Student: The target is a helix-turn-helix transcriptional regulator from the Terrabacteria group: MDQSEKLLMSIENILSVASDLVDEVARLKSVEEECKILKEKVFMSQLTQAEREVFALAIDGHSISEIQDILHKEESTIKNQRKSILKKLNTSSITEAVQQFQNLHQEPSEKLIRIS

The starting nanobody is: QVQLVESGGGSVQAGGSLRLSCAASGSLSNYRNVGWFRQAPGKEREGVAALLLVWDLTYYADSVKGRFTVSLDNAKNTVYLQMNSLKPEDTALYYCAASNGLSPRWYLLGVYEYWGQGTQVTVSA

Modelled complex:
Amino acid sequence: MDQSEKLLMSIENILSVASDLVDEVARLKSVEEECKILKEKVFMSQLTQAEREVFALAIDGHSISEIQDILHKEESTIKNQRKSILKKLNTSSITEAVQQFQNLHQEPSEKLIRIS
Amino acid sequence: QVQLVESGGGSVQAGGSLRLSCAASGSLSNYRNVGWFRQAPGKEREGVAALLLVWDLTYYADSVKGRFTVSLDNAKNTVYLQMNSLKPEDTALYYCAASNGLSPRWYLLGVYEYWGQGTQVTVSA
Repeated sequence: MDQSEKLLMSIENILSVASDLVDEVARLKSVEEECKILKEKVFMSQLTQAEREVFALAIDGHSISEIQDILHKEESTIKNQRKSILKKLNTSSITEAVQQFQNLHQEPSEKLIRIS
Repeated sequence: QVQLVESGGGSVQAGGSLRLSCAASGSLSNYRNVGWFRQAPGKEREGVAALLLVWDLTYYADSVKGRFTVSLDNAKNTVYLQMNSLKPEDTALYYCAASNGLSPRWYLLGVYEYWGQGTQVTVSA
């Protein structure tokens, strides 16, 4: 095998490896996103369906009065659901509960590959 | 990035049934919301049904409650809209949409980043 043939084979091997790495990065990004969503689902499993409706709107930034209007529920009902959410999540405020949810994706170490 | 392709549209007489499918090119388990929208001639696009996957919540427009059912088949990476008791008013171009946002306002078009090209449903009297 002459030098030209060896060079061409080496180039082809490099291109094949590069293609495999691109595919593997895409796969790892997909797995990472799936894990984020699963953590969120596990978090939400602590709440009832009615509580999840209230909490979802709180995460979206709505005030209690806005949530009352959107869900067509009495203020007392929304306040009771809020109290239940805070108790189940062991938090003192909706702001703290929202932060607890948002912090699900905070990694202690960011030494793993970050593709964004 | 996900690409969404709707199918299953067609023509049917009032009272009939159709099942729409929305096949995704990427895993739907990477997304938080999936919904169906429709646009009738001369009208604005409107929400029909949605699955809010993180919240485990399902929503329907009042006009379709009890007649339409949205579901997800994870193994096939496909969202379905089962449409029963169809009415001429259901005639529209139906779109599948997906979002990676957390907003629970399932009916708002701006919540959804990814859209299919639509499938036509025509219901004759």

How does it sit?

Tutor: Every structure and outcome here comes from computation, with nothing measured by experiment. Numbering runs sequentially along each chain. In the binder's CDR1, Asn30 hydrogen-bonds to target Ser30, and Arg32 forms salt bridges with target Glu33 and Glu40. In CDR2, Trp55 rests on target Met44, Ala56 and Ile59, while Asp56 pairs with target Arg52. In CDR3, Leu102 meets target Phe101, and Pro104 lies against target Ala56, Leu57 and Asp60.

Student: What happens with aspartate in place of the binder's Ser29 and tryptophan in place of Tyr112?

Tutor: Predicted affinity rises, making this mutant the current lead. Ser29 only grazes the target, whereas Asp29 lies against target Glu34, despite their like charges. Neither residue at binder position 112 holds a steady contact, so the interface offers no clear explanation.

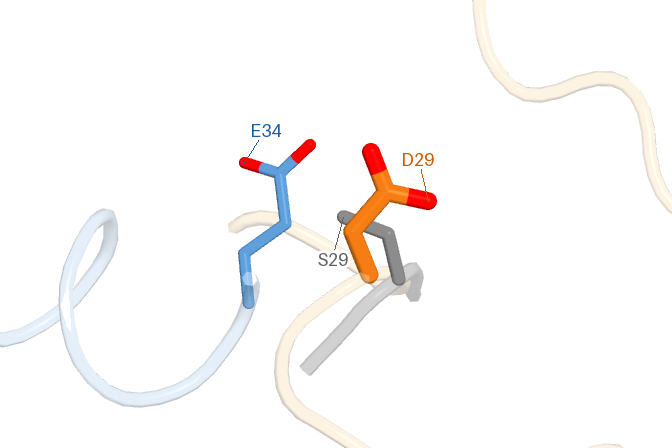
Aspartate in place of Ser29 near target Glu34, with the old side chain gray, the new one orange and the target residue blue. These views use one predicted model apiece and draw its polar contacts as dashes; a bond that most other predictions lack is treated as absent in the text.

Student: And asparagine in place of Tyr31, with valine in place of Asn100?

Tutor: That is a far poorer predicted binder than the current lead. Asn31 gains a hydrogen bond to target Lys41, and position 100 stays marginal. However, binder Asn30 loses its bond to target Ser30, and binder Arg32 leaves target Ile37. The new contact may come at the cost of unsettling CDR1.

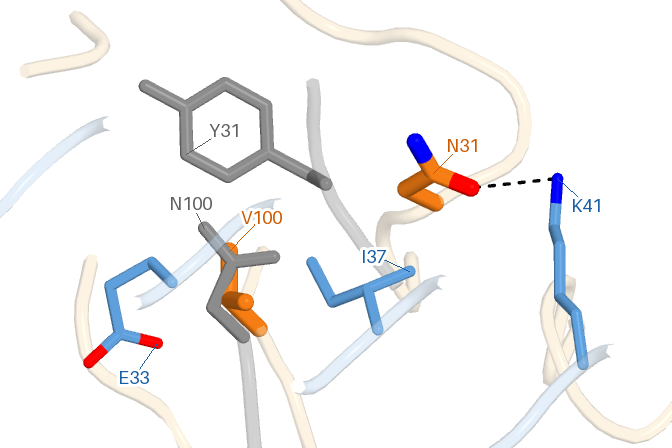
Valine in place of Asn100 and asparagine in place of Tyr31, with target Glu33, Ile37 and Lys41, the old binder overlaid on the new pose.

Student: What about aspartate in place of Leu53 and tyrosine in place of Leu57?

Tutor: By the model, this mutant is far less likely to bind. In the current lead, Leu53 brushes target Lys41, and Leu57 rests on target Gln49 and Glu53. The mutant cannot be placed reliably, so there are no new contacts to interpret.

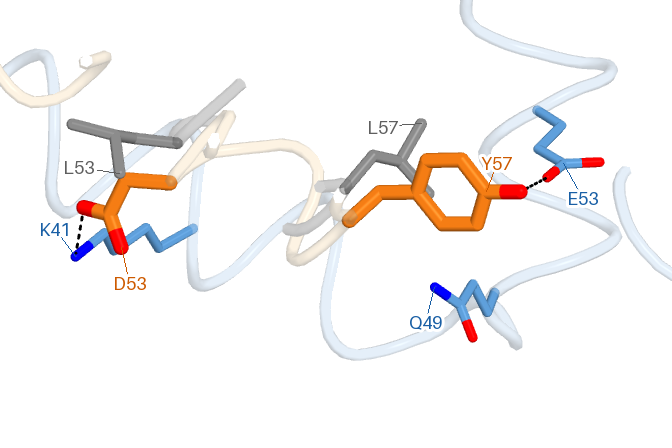
Tyrosine in place of Leu57 and aspartate in place of Leu53, with target Lys41, Gln49 and Glu53.

Student: Suppose aspartate in place of Leu53 comes with asparagine in place of Asp56 and methionine in place of Pro104?

Tutor: Predicted affinity falls steeply, again with no dependable pose. Asparagine lacks the charge for the salt bridge to target Arg52, and methionine removes a rigid ring from beside target Ala56, Leu57 and Asp60. Binder Asp53 is a shared suspect in these two mutants, but neither isolates it.

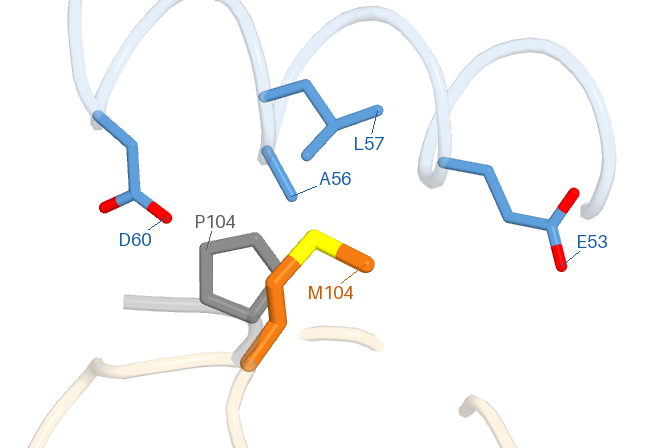
Methionine in place of Pro104, with target Glu53, Ala56, Leu57 and Asp60.

Student: How about tryptophan in place of Tyr31, and isoleucine in place of both Leu53 and Leu102?

Tutor: It is inferior by the score. Ile102 keeps leucine's contact with target Phe101, but Trp31 and Ile53 find no steady partner. Binder Asn30 also lets go of target Ser30 and Glu33, which suggests a disturbed CDR1.

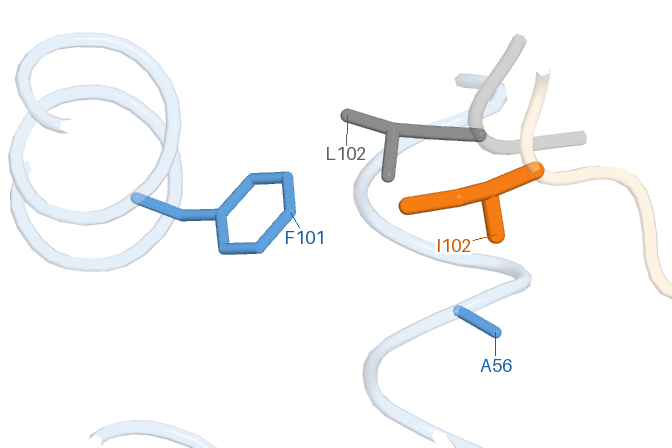
Isoleucine in place of Leu102, with target Ala56 and Phe101.

Student: And aspartate in place of Tyr31, with phenylalanine in place of Leu102?

Tutor: This is a poorer predicted binder. Phe102 adds target Ala56 and Ile59 to its contacts, but binder Asn30 loses the same partners again. All three mutants replacing Tyr31 lose the bond to target Ser30, so this tyrosine may support its loop while hardly touching the target.

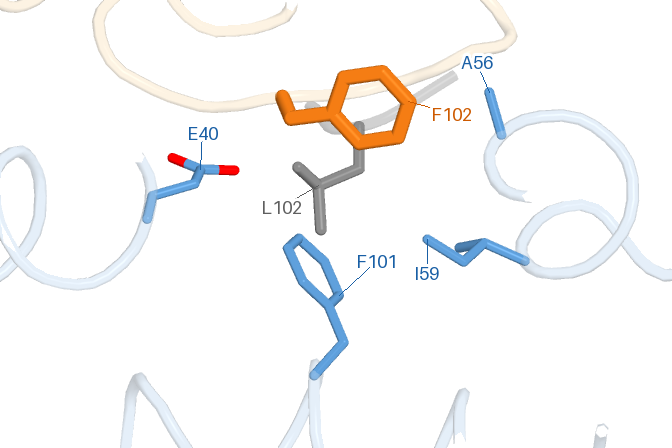
Phenylalanine in place of Leu102, with target Glu40, Ala56, Ile59 and Phe101.

Student: What do glutamine in place of Leu53 and phenylalanine in place of Trp55 do?

Tutor: They give a far better predicted binder, which becomes the current lead. Gln53, like leucine, only skims target Lys41. The new phenylalanine keeps tryptophan's contacts with target Met44, Ala56 and Ile59 and its backbone hydrogen bond to target Arg52, though it no longer reaches the target's own Phe55. The smaller ring may fit this hydrophobic patch more easily, but the contacts cannot explain the size of the gain or assign the credit.

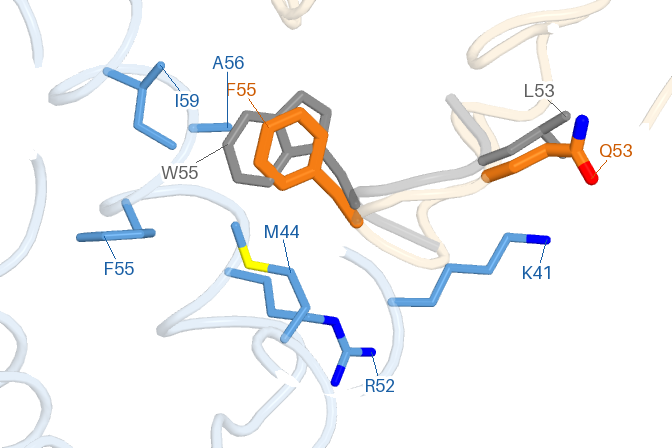
Phenylalanine in place of Trp55 and glutamine in place of Leu53, with target Lys41, Met44, Arg52, Phe55, Ala56 and Ile59.

Student: What about serine in place of Asp29 and arginine in place of Leu102?

Tutor: Predicted affinity is about level, so the current lead stays. Ser29 withdraws from target Glu34. Arg102 trades hydrophobic contact with target Ile59 and Phe101 for a salt bridge to Glu40 and hydrogen bonds to the target backbone. Gains and losses may cancel.

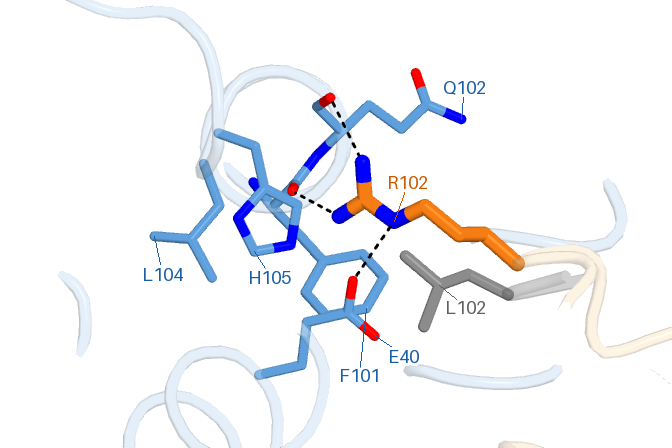
Arginine in place of Leu102, with target Glu40, Phe101, Gln102, Leu104 and His105, the old binder overlaid on the new pose.

Student: And serine in place of Asn30, leucine in place of Val34 and threonine in place of Pro104?

Tutor: The model makes this mutant more likely to bind, and all three substitutions enter the current lead. Thr104 keeps proline's packing and hydrogen-bonds to target Asp60 through both side chain and backbone; proline has neither a hydroxyl nor a backbone NH to offer. The new serine preserves the bond to target Ser30, and Leu34 stays off the interface. Threonine is a plausible contributor, though its effect is not isolated.

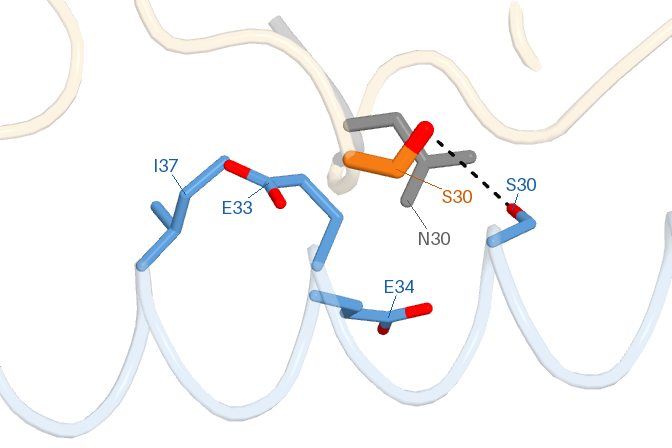
Serine in place of Asn30, with target Ser30, Glu33, Glu34 and Ile37.

Student: What follows from tyrosine in place of Phe55 and serine in place of Leu102?

Tutor: The mutant is comparable by the score and is not kept. Tyr55 reproduces phenylalanine's contacts, suggesting that the patch tolerates a hydroxyl. Ser102 gives up target Phe101, and binder Arg105 loses a salt bridge to target Asp60, with little net effect.

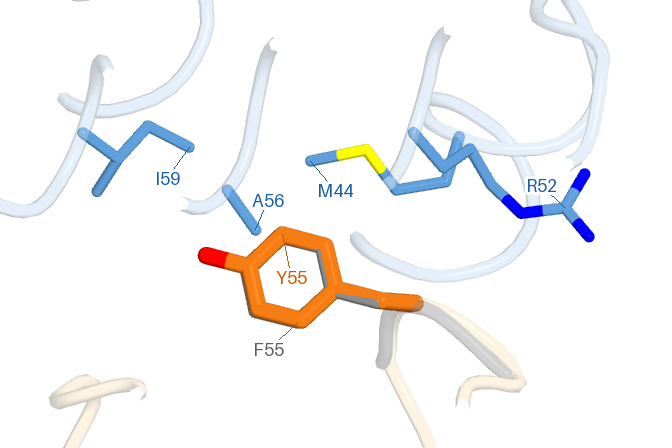
Tyrosine in place of Phe55, with target Met44, Arg52, Ala56 and Ile59.

Student: How about tyrosine in place of both Val54 and Leu57, with phenylalanine in place of Thr104?

Tutor: Predicted affinity falls sharply, and the binder's placement becomes uncertain. In the current lead, Val54 nestles against target Glu40, Met44 and Phe101, and Leu57 against target Glu53. Three large rings may crowd the interface, and Phe104 has no hydroxyl for target Asp60.

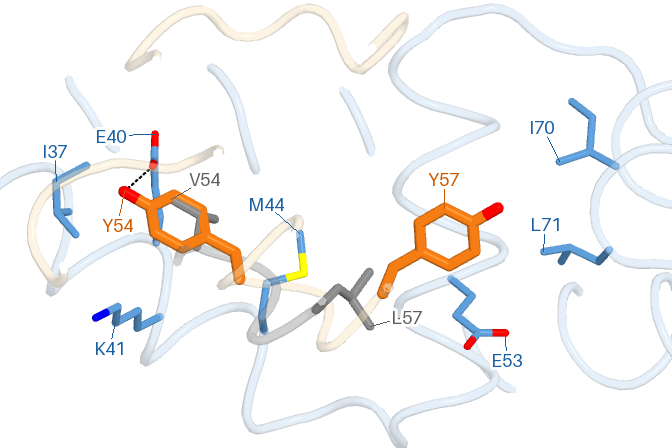
Tyrosine in place of Val54 and Leu57, with target residues including Glu40, Met44 and Glu53.

Student: And arginine in place of Ser30, methionine in place of Phe55 and lysine in place of Asn100?

Tutor: That combination is less likely to bind, by the model. Arg30 loses the bond to target Ser30, Met55 misses target Ile59, and Lys100 leaves target Glu33. Binder Asp56 also loses its salt bridge to target Arg52. Any of these could contribute.

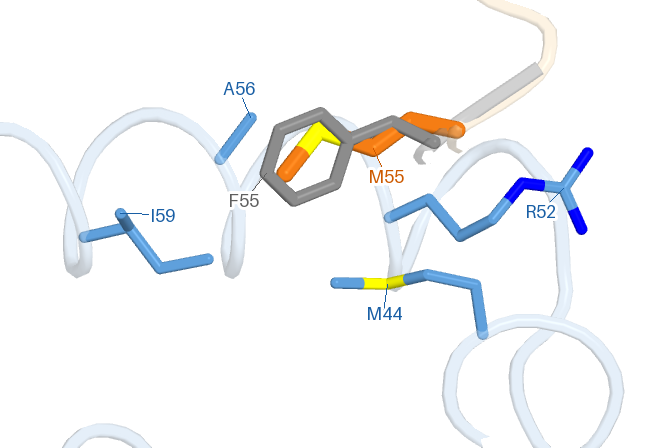
Methionine in place of Phe55, with target Met44, Arg52, Ala56 and Ile59.

Student: What about lysine in place of Asp29 and arginine in place of Gln53?

Tutor: Predicted affinity hardly moves, and the current lead stands. Lys29 removes a like-charge pairing with target Glu34, but Arg53 creates one with target Lys41, perhaps exchanging one repulsion for another.

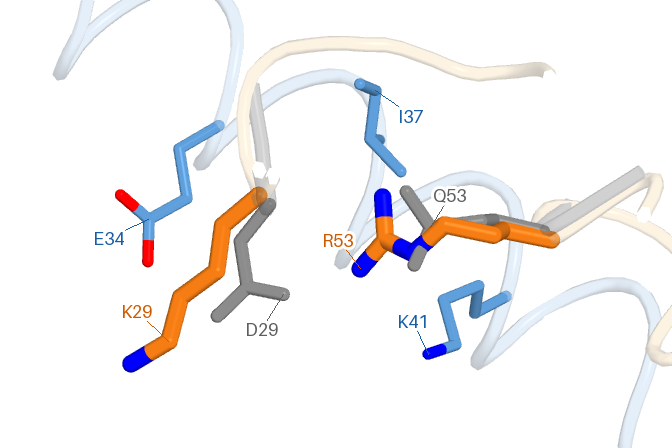
Lysine in place of Asp29 and arginine in place of Gln53, with target Glu34, Ile37 and Lys41.

Student: And leucine in place of Phe55, with arginine in place of Ser103?

Tutor: By the score, it is inferior. Leu55 keeps target Met44 and Ala56 but, like methionine, misses Ile59, hinting that a ring spans the patch better. Target Asp60 also loses its hydrogen bond from binder Ser103 and its salt bridge with binder Arg105.

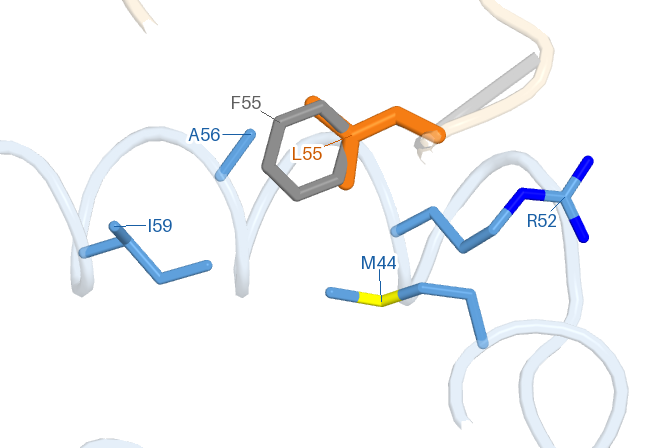
Leucine in place of Phe55, with target Met44, Arg52, Ala56 and Ile59.

Student: What happens with tyrosine in place of Leu102 and histidine in place of Ser103?

Tutor: It is a roughly equal predicted binder, so neither substitution is kept. Tyr102 reaches target Ile59 and hydrogen-bonds to target Glu40, while binder His103 and Arg105 fail to bond with target Asp60. These changes may offset each other.

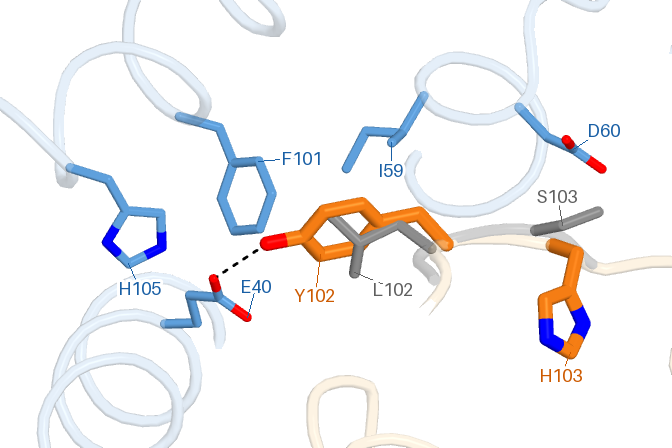
Tyrosine in place of Leu102 and histidine in place of Ser103, with target Glu40, Ile59, Asp60, Phe101 and His105.

Student: Which design is best overall?

Tutor: The one carrying Asp29, Ser30, Leu34, Gln53, Phe55, Thr104 and Trp112. It is a far better predicted binder than the start, with a confidently modelled interface. Its sequence is: QVQLVESGGGSVQAGGSLRLSCAASGSLDSYRNLGWFRQAPGKEREGVAALLQVFDLTYYADSVKGRFTVSLDNAKNTVYLQMNSLKPEDTALYYCAASNGLSTRWYLLGVWEYWGQGTQVTVSA

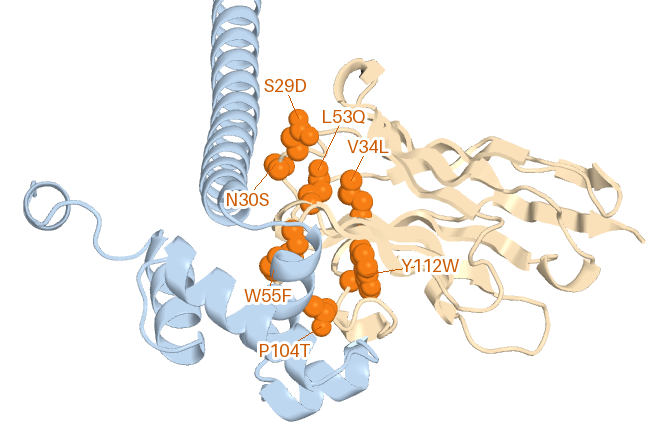
The final complex, with the target pale blue, the binder pale orange and side chains that differ from the start as orange spheres.

Student: So what does this target want from a binder?

Tutor: The predictions favor a single aromatic ring, phenylalanine or tyrosine, at binder position 55, covering target Met44, Ala56 and Ile59. Around it they favor complementary charges: binder Arg32 for target Glu33 and Glu40, and binder Asp56 for target Arg52. Small hydroxyl side chains appear to suit binder positions 103 and 104, facing target Asp60, and position 30, facing target Ser30. Binder positions 29 and 102 seem tolerant.

The predictions disfavor combinations that replace Tyr31, put aspartate at 53, remove the ring at 55, or add bulk at 54, 57 and 104. Because every mutant combines substitutions, each of these preferences remains an inference.